Q: The target is a YokE-like PH domain-containing protein from Spirochaetota, possibly just one domain of it. Its sequence is: MMVGIARGDKVAESRQGVREIKQRMQELYVYDLYGFRTETKALASVLYPYETINCFATGIHKGKRRMLVVTYYRIIIISTAFGSPADIVSINREKIQNPTYTKRFFTSSISFEADGTKYEFAMVSRRVLEMFIWALEQTLPIRN

The starting design is an 81-residue minibinder: MSEEIKELMEELRKLMNRLLALIFHLKPNSPKTLRKARELIKRIKKIMKKLKKMGGEAYEEDIREAKKMLKKIEKFLSSNE

The predicted pose of the binder on its target:
Amino acid sequence: MMVGIARGDKVAESRQGVREIKQRMQELYVYDLYGFRTETKALASVLYPYETINCFATGIHKGKRRMLVVTYYRIIIISTAFGSPADIVSINREKIQNPTYTKRFFTSSISFEADGTKYEFAMVSRRVLEMFIWALEQTLPIRN
Amino acid sequence: MSEEIKELMEELRKLMNRLLALIFHLKPNSPKTLRKARELIKRIKKIMKKLKKMGGEAYEEDIREAKKMLKKIEKFLSSNE
């Protein structure tokens, strides 16, 4: 269903998309990702109009701190390095296999597989584990 | 004694959470953040050493987890100096 897409005049690449993302963070009880400002700008530049974000998570993957975002359509993984463009990985939700998490006394991890690649994020907040699974359990988008 | 171990484990959890908040939710590359992170790491290591001396097998796996996390965090902090 593509109802309303033609009426959206907000492009994901504008700075005003950052304000919408910050508002969504508040709606999802994610406060103050201050250390991920560059990643948030990069996210705004790649979101589709009407792309609903259902989870924000942060963690360490392959030695880098990364922001992981689950939308209705996909997982977006963003990291930045000084002096370089943001590294953005986009994975359609239908390709996600074996999503799981492990609770530990101090912190938690999440993992999943896609296209033969294993993704494991360490030092993930316990608070977001169920939201991560919930976001991946939503009905997949109908493709037209 | 068992209560002392429990209190030290909870203090360890509090310090680890504070350390992670510094790394993920604040400006991780600032000199102030790095200084605070290193101070927290020192306190965490002191508590872990004390817990190891007290010999609680019930928490041995958790202490091992904390050591692994600290190594990853220290490696991350070194690459950002």

Where do the two meet?

A: The binder's first and third helices lie across a target loop carrying R104, F105, F106 and T107. The site continues past the target's M123 to F36 and the strand residues T58, G59, I60 and R65. All structures and changes in binding described here are predictions rather than measurements.

Q: Does M9E strengthen or weaken the complex?

A: It is predicted to weaken it. The binder's M9, in helix 1, rests against the target's F105 and F106. With glutamate there, no reliable binding arrangement emerges, so the new contacts are unknown. A charged carboxylate is probably a poor substitute for methionine beside these aromatic rings.

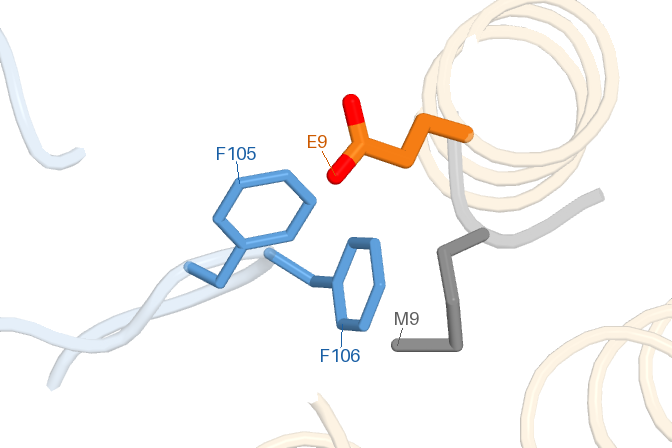
M9E beside target F105 and F106, with the old side chain in gray, the new one in orange and target residues in blue. Throughout, dashed lines are the polar contacts of just the one model drawn; a bond that most other predictions lack is treated as absent in the text.

Q: Is the F76Y variant a stronger or weaker binder than the best design so far?

A: Neither, it is predicted to be about on par. The binder's F76, in helix 3, lies against the target's R65, and tyrosine does the same. The added hydroxyl seems to be tolerated without contributing much, so F76 stays.

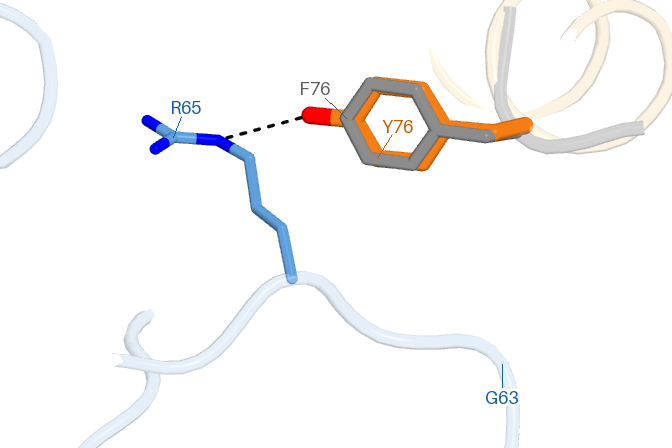
F76Y with target G63 and R65.

Q: Is H25R beneficial, detrimental or neutral?

A: Beneficial, by prediction, and it is carried forward. The binder's H25, in helix 1, only grazes the target's D32, Y34 and G35, and arginine just brushes Y34 and G35. Elsewhere, the binder's Y59 gains a contact with the target's F105. The complex may settle a little differently, but the contacts at position 25 do not explain the gain.

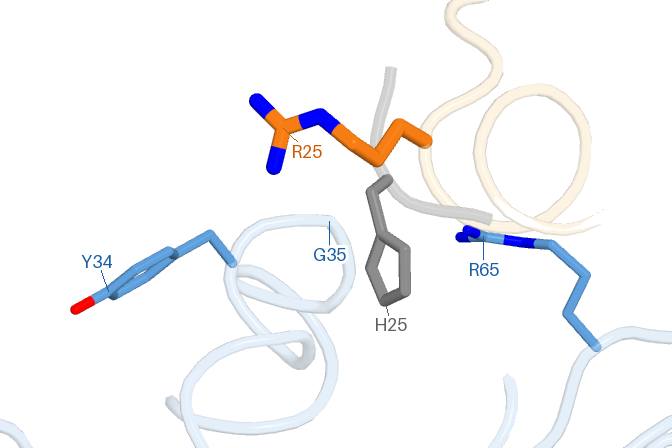
H25R with target Y34, G35 and R65, the old binder overlaid on the new pose.

Q: What is the expected outcome of R13H?

A: Binding is likely to be greatly impaired relative to the H25R design. The binder's R13, in helix 1, lies along the target's F105 and F106 and hydrogen bonds to the F105 backbone, despite the nearby positive charge of the target's R126. The histidine variant cannot be placed with confidence. Its shorter side chain may be unable to both cover the rings and reach the backbone.

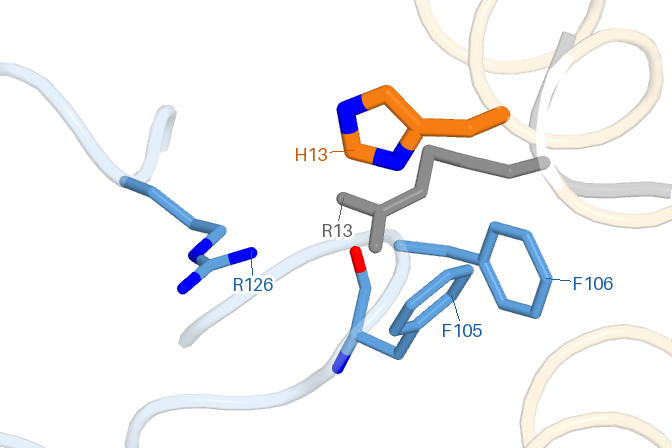
R13H with target F105, F106 and R126.

Q: Is R13F harmful or helpful?

A: Harmful in the prediction, and again the binder's placement is uncertain. Phenylalanine could in principle pair with the target's rings, and it removes the like charge near R126, but its side chain cannot donate a hydrogen bond. Both replacements suggest that arginine's long reach and polar tip matter more than the charge repulsion.

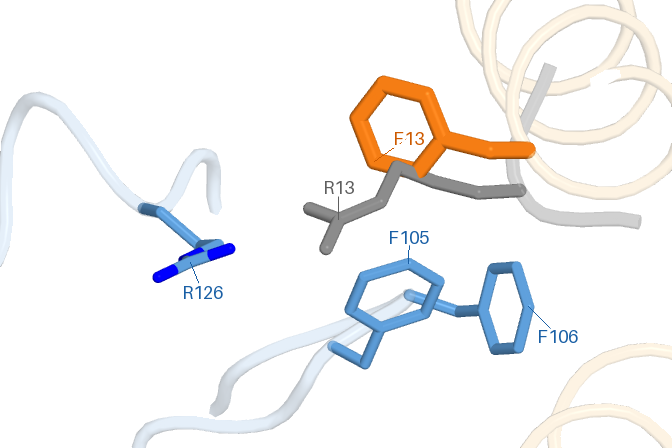
R13F with target F105, F106 and R126.

Q: Does L12I enhance binding?

A: No, predicted binding is essentially unaltered. Leucine and isoleucine both touch the target's F106 from helix 1, so either hydrophobic shape seems to serve. The binder's Y59 loses its contact with the target's F105 at no apparent cost. L12 is kept.

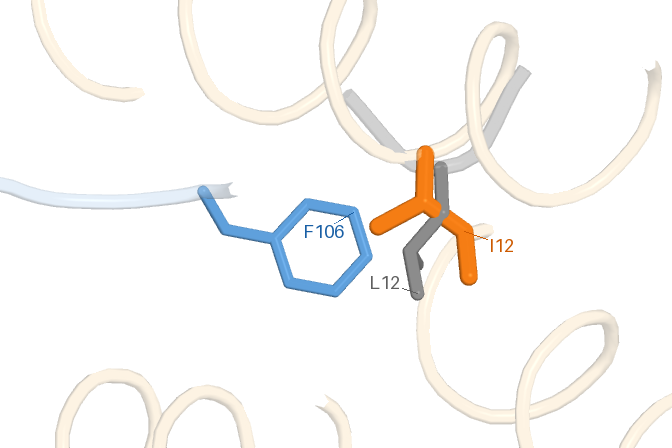
L12I with target F106.

Q: What does F24L do to the strength of the complex?

A: It is expected to weaken it. From helix 1, the binder's F24 spreads over the target's F36, T58, G59, I60 and R65, while its backbone hydrogen bonds to R65. Leucine gives no dependable pose. It is still hydrophobic, but is probably too small to cover this surface as a flat ring does.

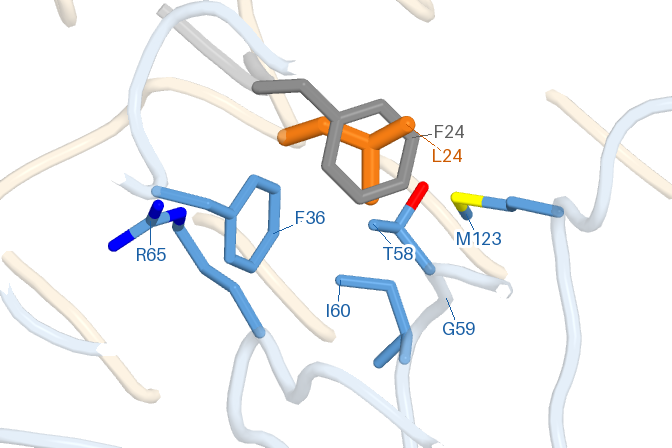
F24L with target F36, T58, G59, I60, R65 and M123.

Q: Does F24I make a stronger or weaker binder?

A: A much weaker one, as modelled, with no trustworthy arrangement to inspect. Like leucine, isoleucine lacks the ring that spans the target's F36 and strand residues. It also branches next to the backbone, which may make it an even poorer fit.

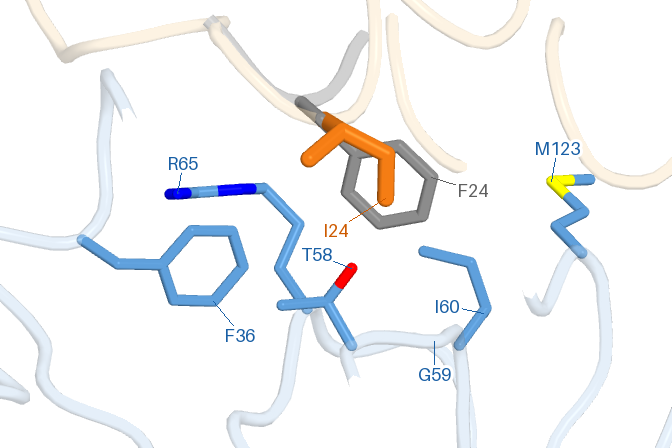
F24I with target F36, T58, G59, I60, R65 and M123.

Q: Which label suits Y59F: beneficial, detrimental or neutral?

A: Neutral, according to the prediction. The binder's Y59 sits in a loop and touches the target's F105, whereas phenylalanine makes no lasting contact with the target. As with L12I, that contact appears dispensable. Tyrosine remains.

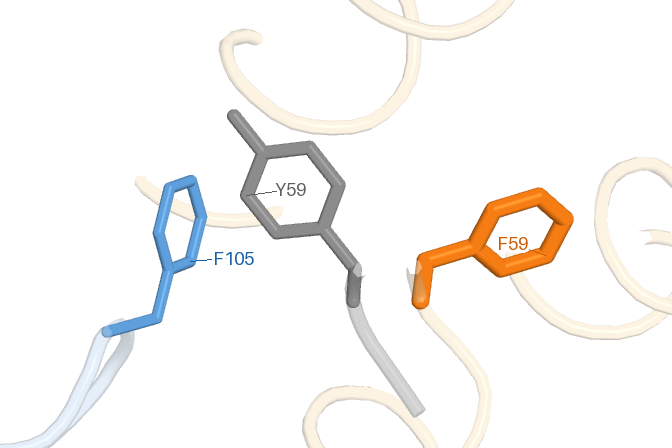
Y59F with target F105.

Q: How is M69I expected to compare with the best design so far?

A: Binding is likely to be greatly improved, and the mutation joins H25R. In helix 3, M69 touches the target's T107 and M123, while isoleucine meets F106 instead. The binder's E65 gains a hydrogen bond to the F106 backbone, its R25 settles against the target's Y34, and its Y59 leaves F105. The compact, less flexible isoleucine may seat the target's loop more snugly against the helix.

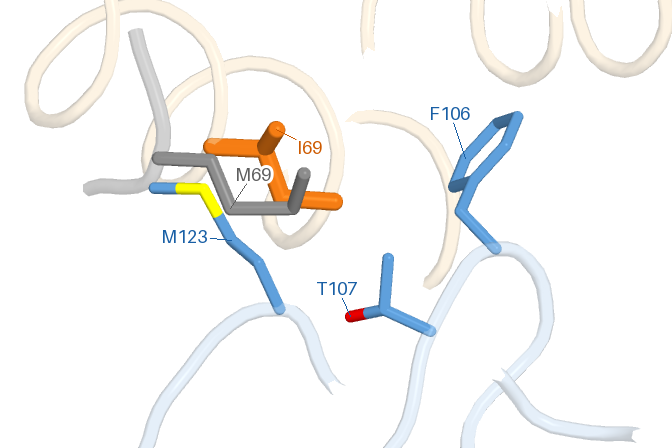
M69I with target F106, T107 and M123.

Q: Would D62T help or harm the complex?

A: Neither, it is computed to be roughly neutral against H25R/M69I. In helix 3, D62 touches the target's F105, and threonine reaches F106 as well. The binder's E65 also picks up F105, but its R13 loses contact with F106 and its R25 with Y34. The gains and losses may cancel, and D62 stays.

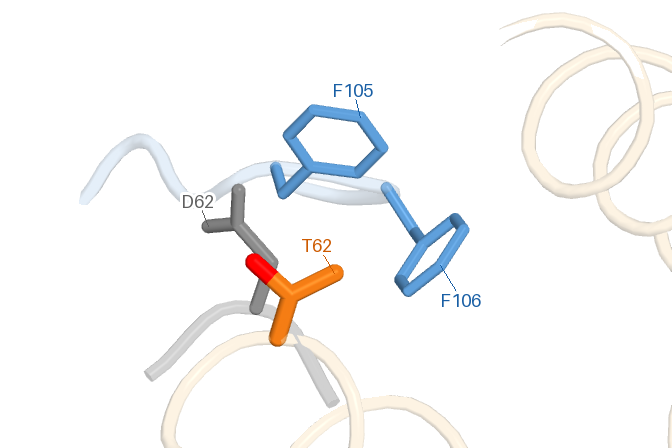
D62T with target F105 and F106.

Q: Is binding enhanced by F76W?

A: No, predicted binding is reduced. Tryptophan lies against the target's R65 just as phenylalanine does, so the contacts offer no clear reason. Since tyrosine is tolerated, the wider double ring may be an awkward fit here.

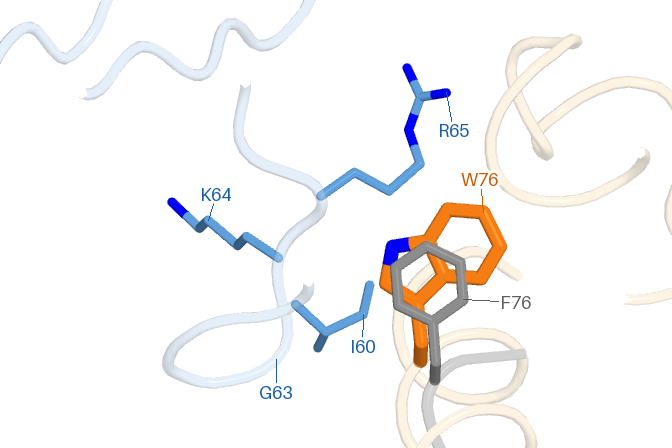
F76W with target I60, G63, K64 and R65.

Q: Does F24N strengthen the complex or weaken it?

A: It weakens the predicted complex. In the best design so far, F24 touches the target's M123 along with its earlier partners. Asparagine keeps contact with F36, hydrogen bonds to T58 and forms a backbone-to-backbone hydrogen bond with G35, while the binder's I23 takes over the backbone bond to R65. But position 24 no longer covers G59, I60, R65 or M123, and the polar bonds apparently cannot make up for that.

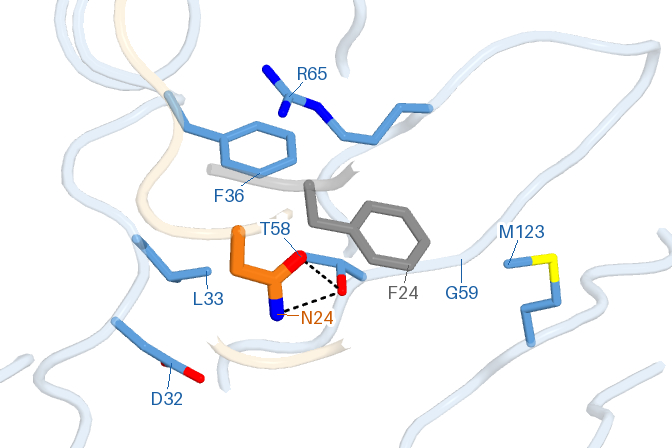
F24N with target D32, L33, F36, T58, G59, R65 and M123.

Q: Is the F24E variant stronger or weaker?

A: It is predicted to be weaker. Glutamate hydrogen bonds to the target's T58 but gives up all of the ring's packing. The binder's L20 also loses the target's M123, and its K27 replaces R25 against Y34. A charged group seems ill suited to this largely nonpolar patch, even with the target's R65 nearby.

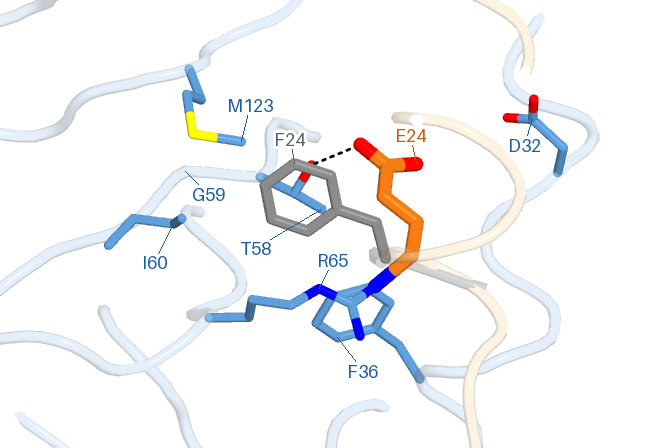
F24E with target D32, F36, T58, G59, I60, R65 and M123.

Q: With M69I now in place, is F24L beneficial, detrimental or neutral?

A: Detrimental in this prediction too, though now there is a pose to read. Leucine keeps the target's F36 and T58 and the backbone hydrogen bond to R65, but loses the packing with G59, I60, R65 and M123. This supports the idea that it fills only part of the ring's space, and F24 is retained.

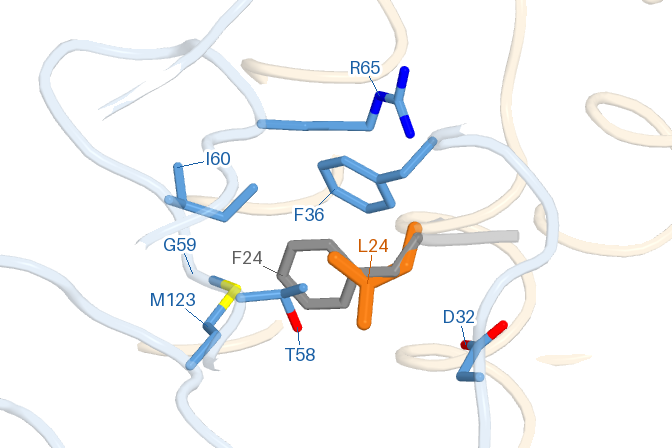
F24L with target D32, F36, T58, G59, I60, R65 and M123.

Q: What outcome is expected for R25Q?

A: Binding is likely comparable to that of the best design so far. The binder's R25 leans on the target's Y34, while glutamine only skims G35 and R65. In this background, neither the positive charge nor the Y34 contact appears essential. R25 stays.

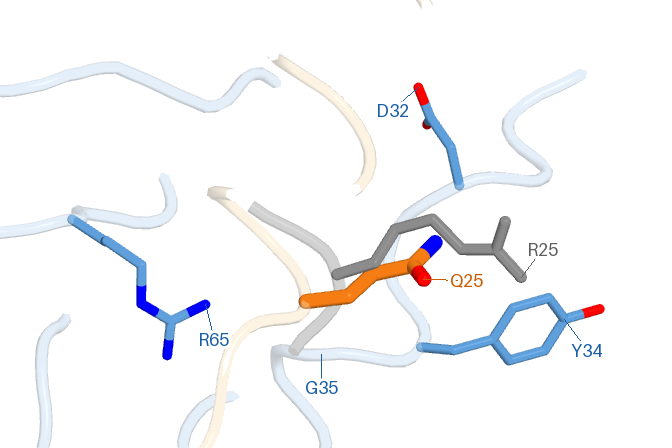
R25Q with target D32, Y34, G35 and R65.

Q: Is K72T helpful or harmful?

A: Helpful, as computed, and it is kept. In helix 3, K72 touches the target's M123, and threonine holds that contact while adding I60. A short, uncharged side chain with a methyl group plausibly suits these hydrophobic neighbours better than a long, charged lysine.

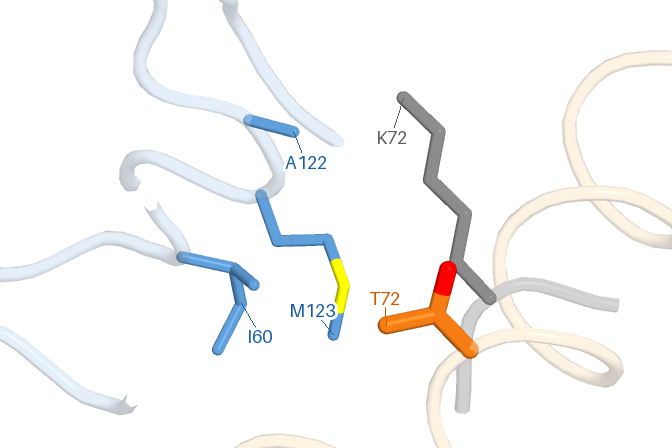
K72T with target I60, A122 and M123.

Q: Which design comes out best overall?

A: H25R/M69I/K72T, which is predicted to bind far better than the start and has a confidently modelled interface. Its sequence is: MSEEIKELMEELRKLMNRLLALIFRLKPNSPKTLRKARELIKRIKKIMKKLKKMGGEAYEEDIREAKKILKTIEKFLSSNE

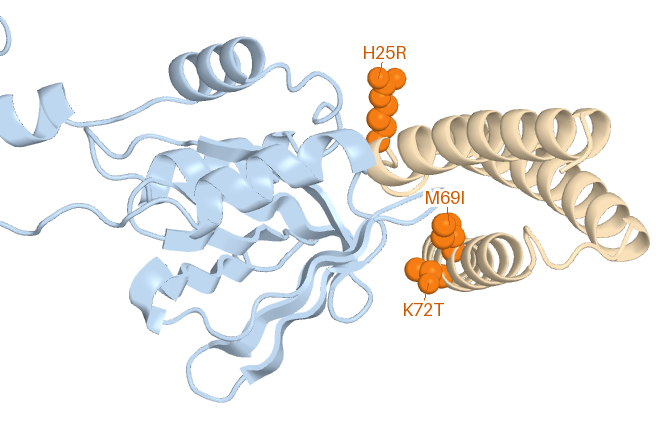
The whole final complex, with the target in pale blue, the binder in pale orange and the side chains that differ from the start as orange spheres.

Q: What does this target want from a binder?

A: The predictions favor a mostly hydrophobic cradle for the target's F105 and F106, formed by the binder's M9, L12, M16, A66 and I69, with hydrogen bonds to the loop's backbone from R13 and E65. They also favor phenylalanine at binder position 24, spanning the target's F36, T58, G59, I60, R65 and M123.

Along helix 3, compact branched side chains do well: isoleucine at 69 against the target's F106 and M123, and threonine at 72 against I60 and M123. The binder's L20 and I73 also flank M123, though neither is varied here. Position 76 takes a single aromatic ring, phenylalanine or tyrosine, beside the target's R65. Arginine is preferred to histidine at 25, with glutamine about as good, and positions 12, 59 and 62 tolerate the modest substitutions tried.

The changes to avoid, on these predictions, are glutamate at 9, histidine or phenylalanine in place of R13, tryptophan at 76, and smaller aliphatic, polar or acidic side chains in place of F24.